The target is large ribosomal subunit protein mL49 from Cypriniformes.

Target sequence: MNYIVTPPSLPYMIRRSRMHNVPVYSDIKHGNQHSTLLRKVEGDIWALNKDVKEFLLGLLGKEPPTQVNEVTGTIRIKGQFDKELKDWLLKKGF

Starting minibinder sequence: METEEEIERRLIRLIRRALRRGNIREAEDYLDEYEDTGYPRAFFRAFDYYERKAEEVERRRRR

The predicted pose of the binder on its target:
């Protein structure tokens, strides 16, 4: 019954947190600026950044600023999109 | 027990020690312990410190 299903063929992976959740979190900087942090990215993080920007462009009508950190395996996105990105990643199979 | 402020200070201290020893995995393990918990402020403040220091370590190694 539980056969191995072919995983998504993507150039990146995202590991789950210890609580088994997709690791996407909202933060507030400078008291009033929201950002979204995506952690635990493995593989081609720039490909993920491109896909994130395309998804948000479709959702918002514009691309929000993003910052890739290859040292920490993270992407920061200006704005509060933790719910949308988490749902999008779950639909991708993560 | 620990307040969120006390957790933040302890996390930053442990991360600093781990990074001084070049142990990135140990620093990540401390962050993982509090990621996705009831202490988001401590997590983000500790993560911001970690991100800044990890970038400094990488910059110095490239020099």
């Amino acid at each position: 019954m539980n056969y191995i299903v072919t995983p998504p063929s993507l150039p990146y992976m995202i590991r789950r947190s210890r609580m088994h959740n997709v690791p996407v979190y909202s933060d507030i900087k400078h008291g009033n600026q929201h950002s979204t942090l995506l952690r635990k990215v493995e593989g081609d993080i720039w490909a993920l950044n491109k896909d994130v920007k395309e998804f948000l462009l479709g959702l918002l009508g514009k691309e929000p600023p993003t910052q890739v950190n290859e040292v920490t395996g993270t992407i920061r996105i200006k704005g509060q999109f933790d719910k949308e990105l988490k749902d999008w990643l779950l639909k991708k199979g993560f | 027990m620990e307040t969120e402020e006390e957790i933040e200070r302890r996390l930053i201290r442990l991360i600093r020690r781990a990074l001084r020893r070049g142990n990135i995995r140990e620093a990540e393990d401390y962050l993982d312990e509090y990621e996705d918990t009831g202490y988001p402020r401590a997590f983000f403040r500790a993560f911001d410190y970690y991100e800044r220091k990890a970038e400094e370590v990488e910059r110095r190694r490239r020099r």

Every complex described here is a computed model, and every outcome is a prediction drawn from those models rather than a measurement.

The first variant puts asparagine in place of the binder's Asp32 and histidine in place of Asp36. Asp32 forms salt bridges with target Arg39 and Lys40, while Asp36, in the loop after helix 2, hydrogen bonds to target Ser17 and Asn21. Predicted binding is weaker than for the starting design, which remains the incumbent. Asn32 holds the same partners through hydrogen bonds, and His36 loses Asn21. Removing negative charge beside a basic surface probably hurts, though either replacement could be responsible.

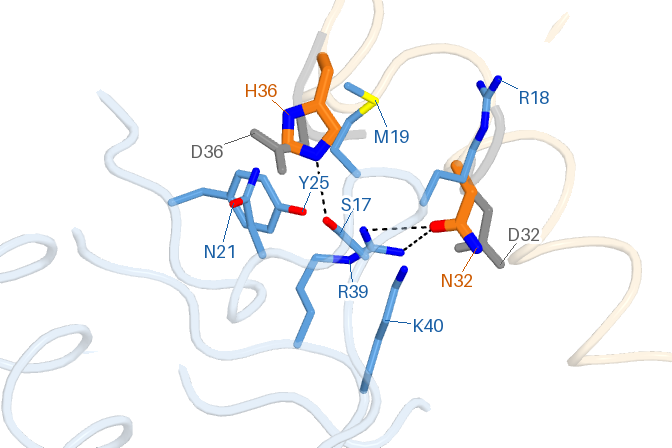
Asn32 and His36 (orange) in place of the aspartates (gray), with target Ser17, Asn21, Arg39 and Lys40 among the residues in blue. Each close-up shows one of several predicted models, with close polar atoms joined by dashes; the text counts only contacts that most of the models share.

Isoleucine goes in place of binder Leu31, a helix 2 residue that only grazes target Arg39. Predicted binding is essentially unchanged, so leucine stays. Ile31 is just as peripheral, which may explain the indifference, although binder Phe43 now meets target Tyr25 and Leu37.

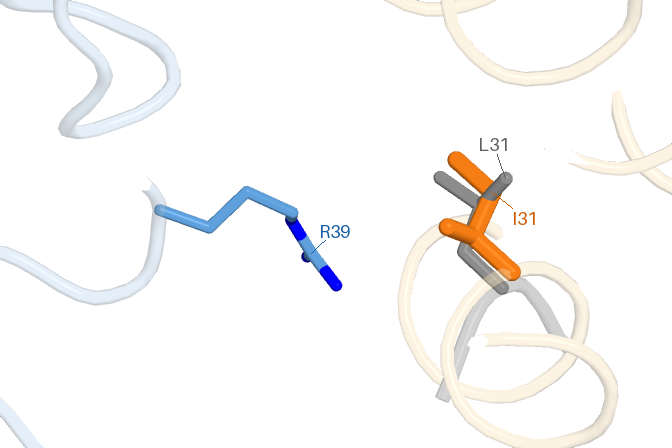
Isoleucine in place of Leu31, beside target Arg39.

On binder helix 3, a variant has threonine in place of Glu51 and serine in place of Glu55. The glutamates hydrogen bond to target Asn69, and Glu51 also pairs with target Arg76. The combination is predicted to impair binding. Thr51 rests against target Thr72, and Ser55 hardly reaches the target. These side chains seem too short to maintain the old polar contacts.

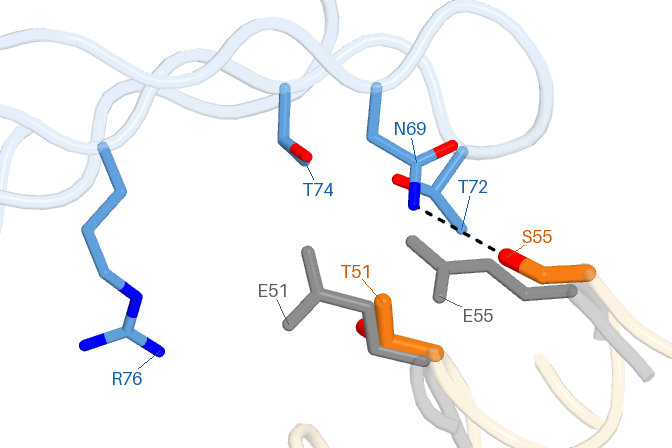
Threonine and serine in place of Glu51 and Glu55, near target Asn69, Thr72 and Arg76.

Next comes leucine in place of binder Asp48, which forms a salt bridge from helix 3 to target Arg76 but lies near the like-charged target Asp27. This is expected to reduce affinity sharply. Leu48 makes only glancing contact with Arg76, and binder Glu55 loses its hydrogen bond to target Asn69. The carboxylate's attraction apparently outweighs any repulsion from Asp27.

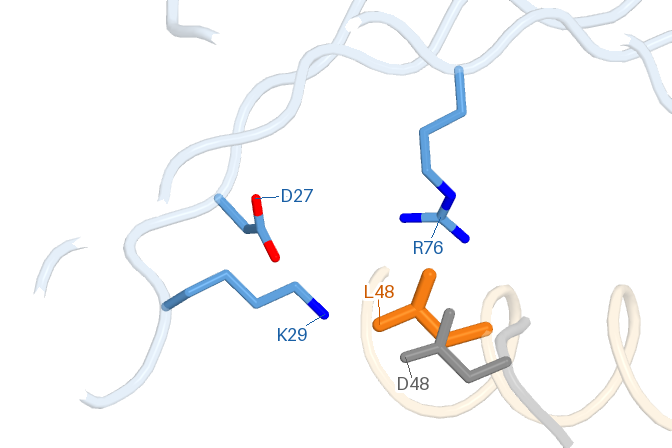
Leucine in place of Asp48, with target Asp27, Lys29 and Arg76.

Phenylalanine in place of binder Glu35 is paired with leucine in place of Glu51. From the loop, Glu35 hydrogen bonds to target Tyr25 and pairs with target Arg39 and Lys40; Glu51 engages target Asn69 and Arg76. Predicted binding is far weaker. The modeled complex is too uncertain to read contacts from, but losing charged anchors in separate parts of the interface is a plausible cause.

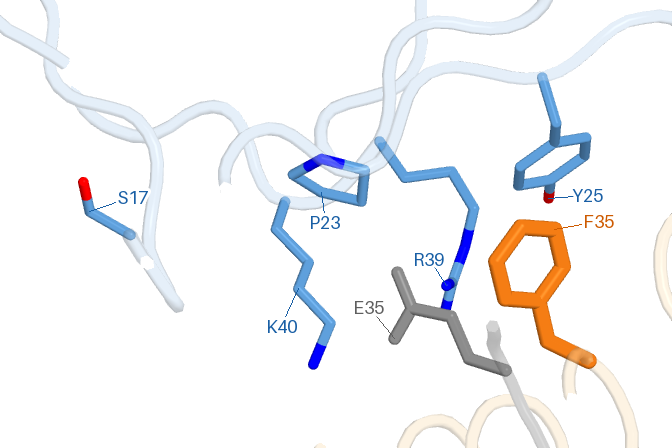
Phenylalanine in place of Glu35, with target Tyr25, Arg39 and Lys40.

Arginine in place of binder Glu35 reverses the charge facing target Arg39 and Lys40. The replacement is predicted to impair binding severely. Arg35 still lies against target Tyr25, but the hydrogen bond and salt bridges are gone. A positive side chain is probably repelled by this basic patch.

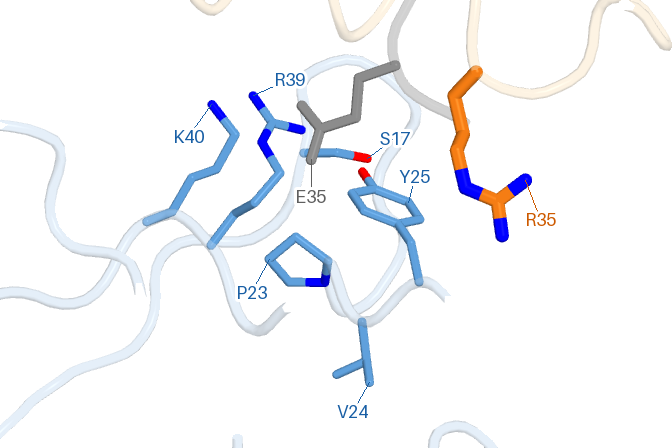
Arginine in place of Glu35, near target Tyr25, Arg39 and Lys40.

Another variant tries tyrosine in place of binder Glu51, the partner of target Asn69 and Arg76. Predicted binding is weaker. Tyr51 leans on Asn69 without the former hydrogen bond or salt bridge, and binder Glu55 also stops hydrogen bonding there. Aromatic packing seems a poor trade for those polar interactions.

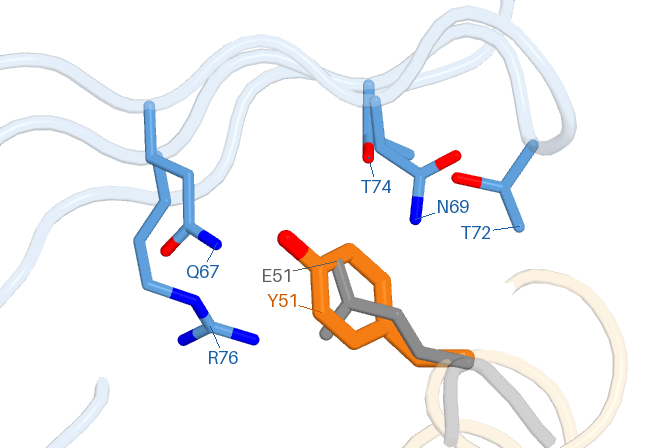
Tyrosine in place of Glu51, with target Asn69, Thr74 and Arg76.

Glutamine goes in place of binder Glu28 on helix 2, along with tyrosine in place of Glu35. Each glutamate pairs with target Arg39, and Glu35 also with target Lys40. Together they are expected to reduce affinity greatly. Gln28 finds hydrogen bonds that include one to target Arg15, while Tyr35 touches target Tyr25 and bonds to the backbone of target Ser26. These neutral contacts apparently cannot make up for the lost charge pairs, though the cost of each replacement is unknown.

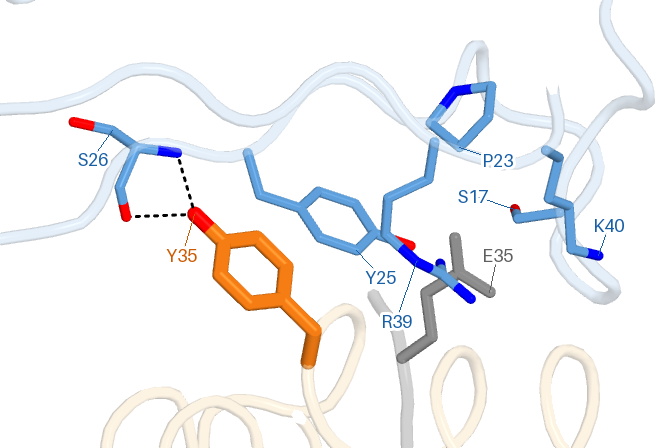
Tyrosine in place of Glu35, with target Tyr25, Ser26, Arg39 and Lys40.

Threonine in place of binder Asp36 alters a loop residue that hydrogen bonds to target Ser17 and Asn21 and nestles against target Met19 and Tyr25. It is predicted to impair binding. Thr36 merely brushes Asn21, and neighboring Glu35 loses target Lys40. A branched side chain with a hydroxyl probably cannot reproduce the carboxylate's hydrogen bonding geometry.

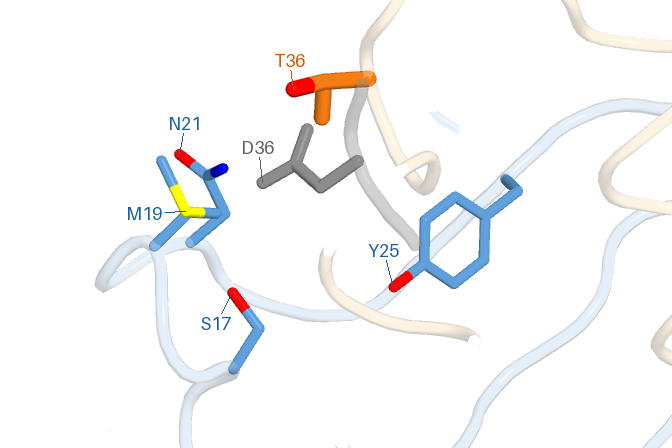
Threonine in place of Asp36, among target Ser17, Met19, Asn21 and Tyr25.

Back on helix 3, tyrosine goes in place of binder Asp48, which pairs with target Arg76 beside target Asp27. Predicted binding is much weaker. Tyr48 hydrogen bonds to Asp27 and lies against target Lys29, but has no salt bridge. As with leucine, relieving the repulsion seems not to repay the loss of charge.

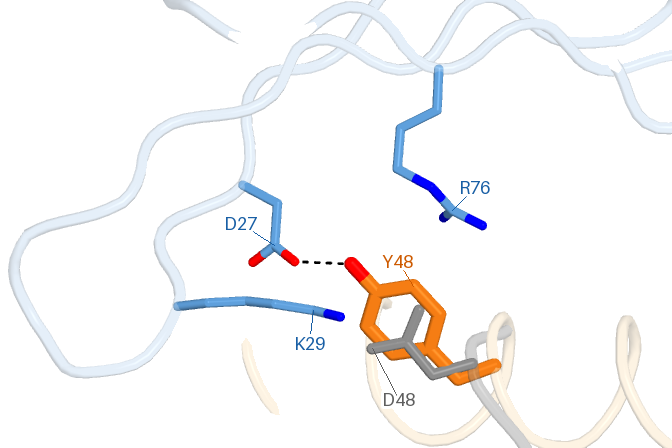
Tyrosine in place of Asp48, near target Asp27, Lys29 and Arg76.

A loop variant combines isoleucine in place of binder Glu35 with histidine in place of Asp36. Between them, these acids bond to target Ser17, Asn21, Tyr25, Arg39 and Lys40. The pair is expected to reduce affinity substantially. Ile35 retains only packing with Tyr25, while His36 touches target Met19 and hydrogen bonds to Asn21. The missing Glu35 salt bridges are a likely contributor, although this variant cannot separate the replacements.

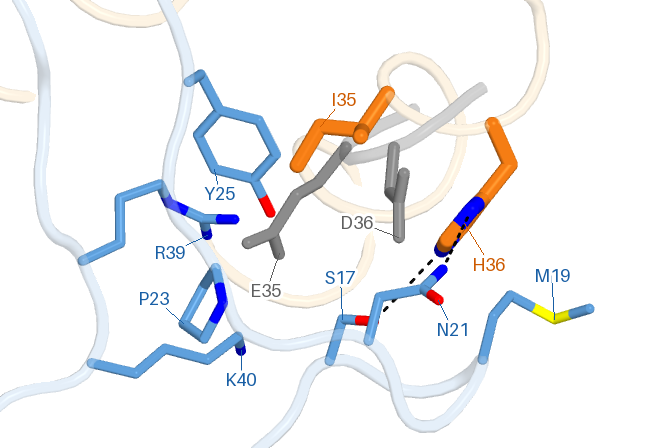
Isoleucine and histidine in place of Glu35 and Asp36, with target Met19, Asn21, Tyr25, Arg39 and Lys40.

Histidine is tried in place of binder Phe47, which sits on helix 3 against target Leu37 and Thr74. Predicted binding is stronger, and this variant becomes the incumbent. His47 keeps Leu37 and adds packing and a hydrogen bond with target Arg39. A ring that can accept a hydrogen bond plausibly suits this partly polar spot better than a purely nonpolar one. Other contacts shift too: binder Glu28 gains target Arg15, and binder Asp48 pairs with target Lys29 rather than Arg76.

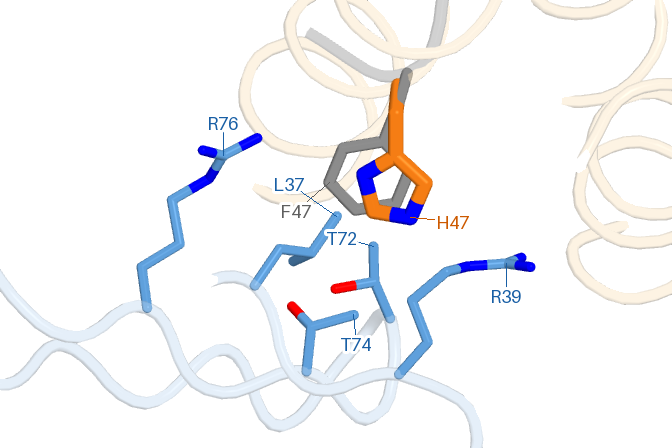
Histidine in place of Phe47, with target Leu37, Arg39 and Thr74.

With His47 carried forward, tryptophan goes in place of binder Asp36, still hydrogen bonded to target Ser17 and Asn21. This is predicted to impair binding. Trp36 lies against target Met19 and Asn21 without those bonds, suggesting that bulk is no substitute for a polar fit here.

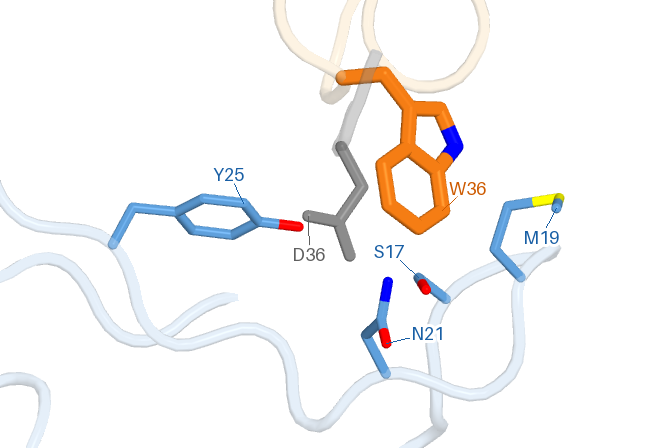
Tryptophan in place of Asp36, near target Ser17, Met19, Asn21 and Tyr25.

Threonine in place of binder Phe43 comes with glutamate in place of Asp48. In the incumbent, Phe43 rests on target Arg39 and Asp48 pairs with target Lys29. Predicted binding is far weaker. No reliable arrangement of the complex emerges, so contacts cannot explain the result. The lost ring, the longer acid or both could be at fault.

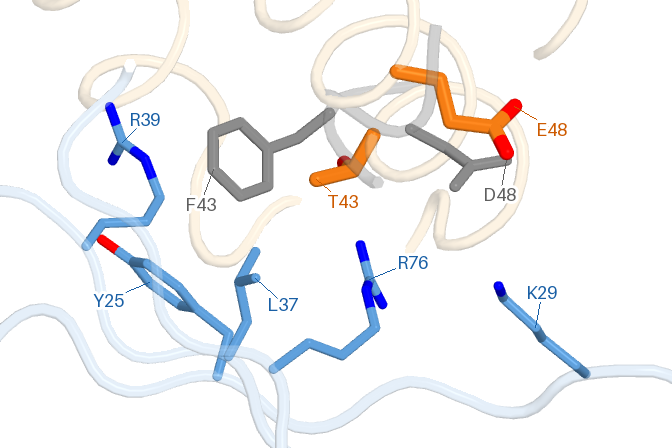
Threonine and glutamate in place of Phe43 and Asp48, with target Tyr25, Lys29, Arg39 and Arg76.

Serine goes in place of binder Glu51, whose side chain lies along target Arg76 and forms a salt bridge with it. The replacement is expected to reduce affinity steeply. Ser51 preserves a backbone hydrogen bond to target Asn69 but loses Arg76, which points to the long acidic side chain as the valuable part.

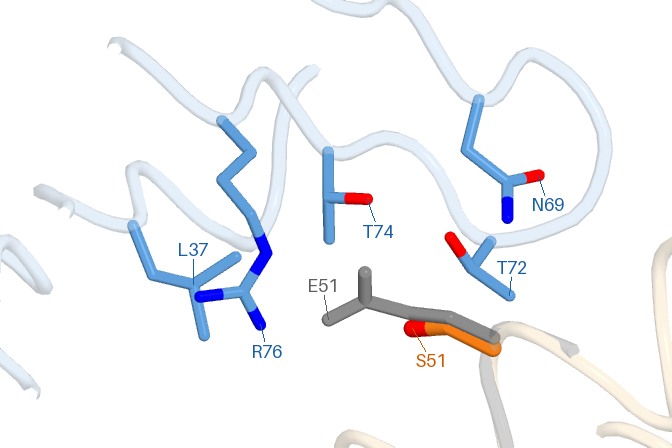
Serine in place of Glu51, with target Asn69 and Arg76.

Isoleucine in place of binder Leu31 returns, now with glutamine in place of Glu55. Leu31 scarcely contacts target Arg39, while Glu55 touches and hydrogen bonds to target Asn69. The variant is predicted to improve binding, and both replacements join the incumbent. Ile31 stays peripheral, and Gln55 keeps only the packing. Binder Phe43 gains contact with target Tyr25, and binder His47 with target Thr74, so the helix may seat better. Isoleucine's earlier neutral result hints at a role for Gln55, but that was a different background, and neither residue's own contacts explain the gain.

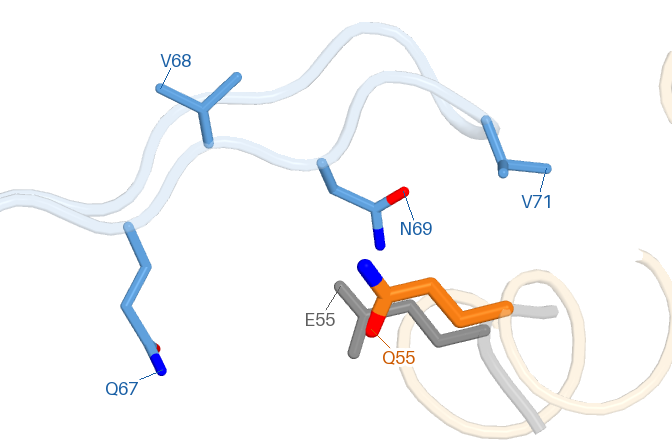
Glutamine in place of Glu55, near target Asn69 and Val71.

On helix 1, arginine goes in place of binder Glu5, which has no persistent contact with the target. Predicted binding stays about level, and the replacement is not kept. Arg5 finds no lasting partner either, so this charge is probably too remote to matter.

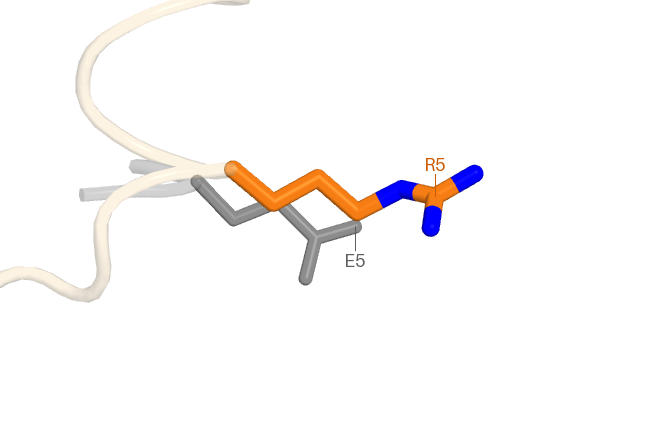
Arginine in place of Glu5, with no target residue close enough to show.

Asparagine in place of binder Asp48 keeps the size but removes the charge of a residue now paired with target Lys29 and Arg76. Predicted binding is weaker. Asn48 hydrogen bonds to Arg76 but forms no salt bridges. With shape nearly preserved, this is the clearest hint that charge itself matters here.

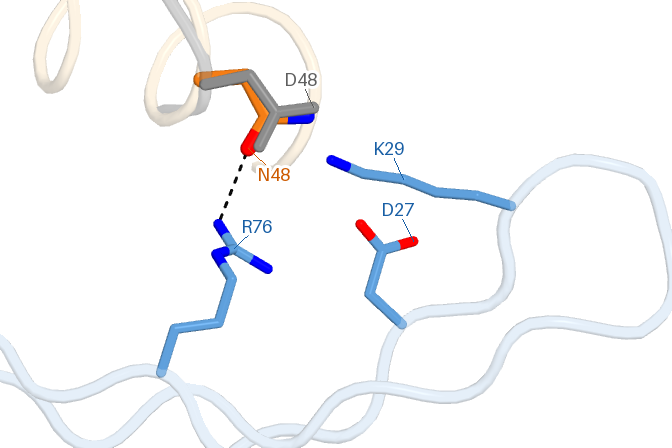
Asparagine in place of Asp48, with target Asp27, Lys29 and Arg76.

Leucine goes in place of binder Phe44, whose ring reaches from helix 3 across the target strand bearing Tyr25, Ser26 and Asp27. This is expected to enhance affinity, and the variant becomes the incumbent. Leu44 touches only Asp27, but binder Glu35 regains its salt bridge with target Lys40, and binder Asp36 settles against target Asn21. Binder Asp48 keeps target Lys29 while leaving Asp27 and Arg76. Leucine's own contacts do not explain the gain; perhaps the smaller side chain lets the acidic loop fit better.

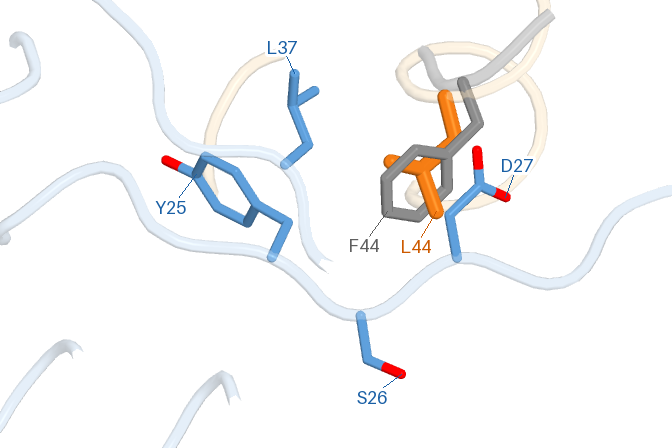
Leucine in place of Phe44, with target Tyr25, Ser26, Asp27 and Leu37.

The best design overall therefore carries Ile31, Leu44, His47 and Gln55. Its predicted binding is far stronger than that of the starting design, and its interface is modeled with confidence.

Final sequence: METEEEIERRLIRLIRRALRRGNIREAEDYIDEYEDTGYPRAFLRAHDYYERKAQEVERRRRR

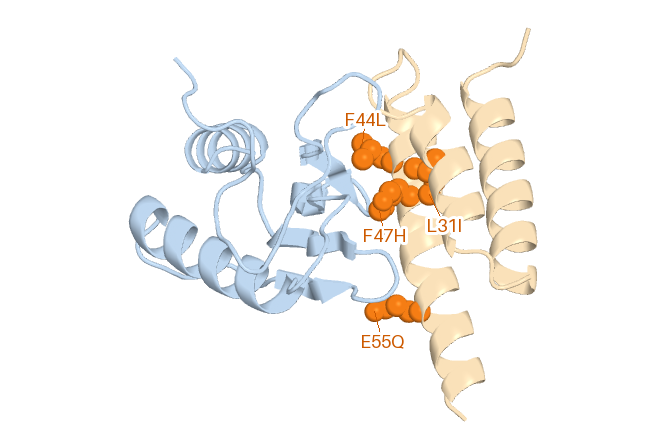
The whole final complex, with the target in pale blue, the binder in pale orange and the side chains that differ from the start as orange spheres.

For this target, the predictions favor a binder that meets its basic residues with well-placed acids. Binder Glu35 faces target Arg39 and Lys40 while hydrogen bonding to target Tyr25, and binder Asp32 shares that basic patch, though it is never changed alone. Position 36 favors aspartate for hydrogen bonds to target Ser17 and Asn21. On helix 3, the preferred residues are aspartate at 48, within reach of target Lys29 or Arg76, and glutamate at 51, long enough to pair with Arg76.

Around these anchors, the predictions favor histidine at binder position 47, where it can both pack and hydrogen bond to target Arg39, and leucine over phenylalanine at 44. Gln55 is favored in company with Ile31, and Phe43 looks worth keeping, although the evidence for each comes from paired replacements. What the predictions disfavor is giving up the acids at 35, 36, 48 or 51, whether for small polar, hydrophobic or aromatic side chains, or reversing the charge at 35, even when the new residue finds contacts of its own.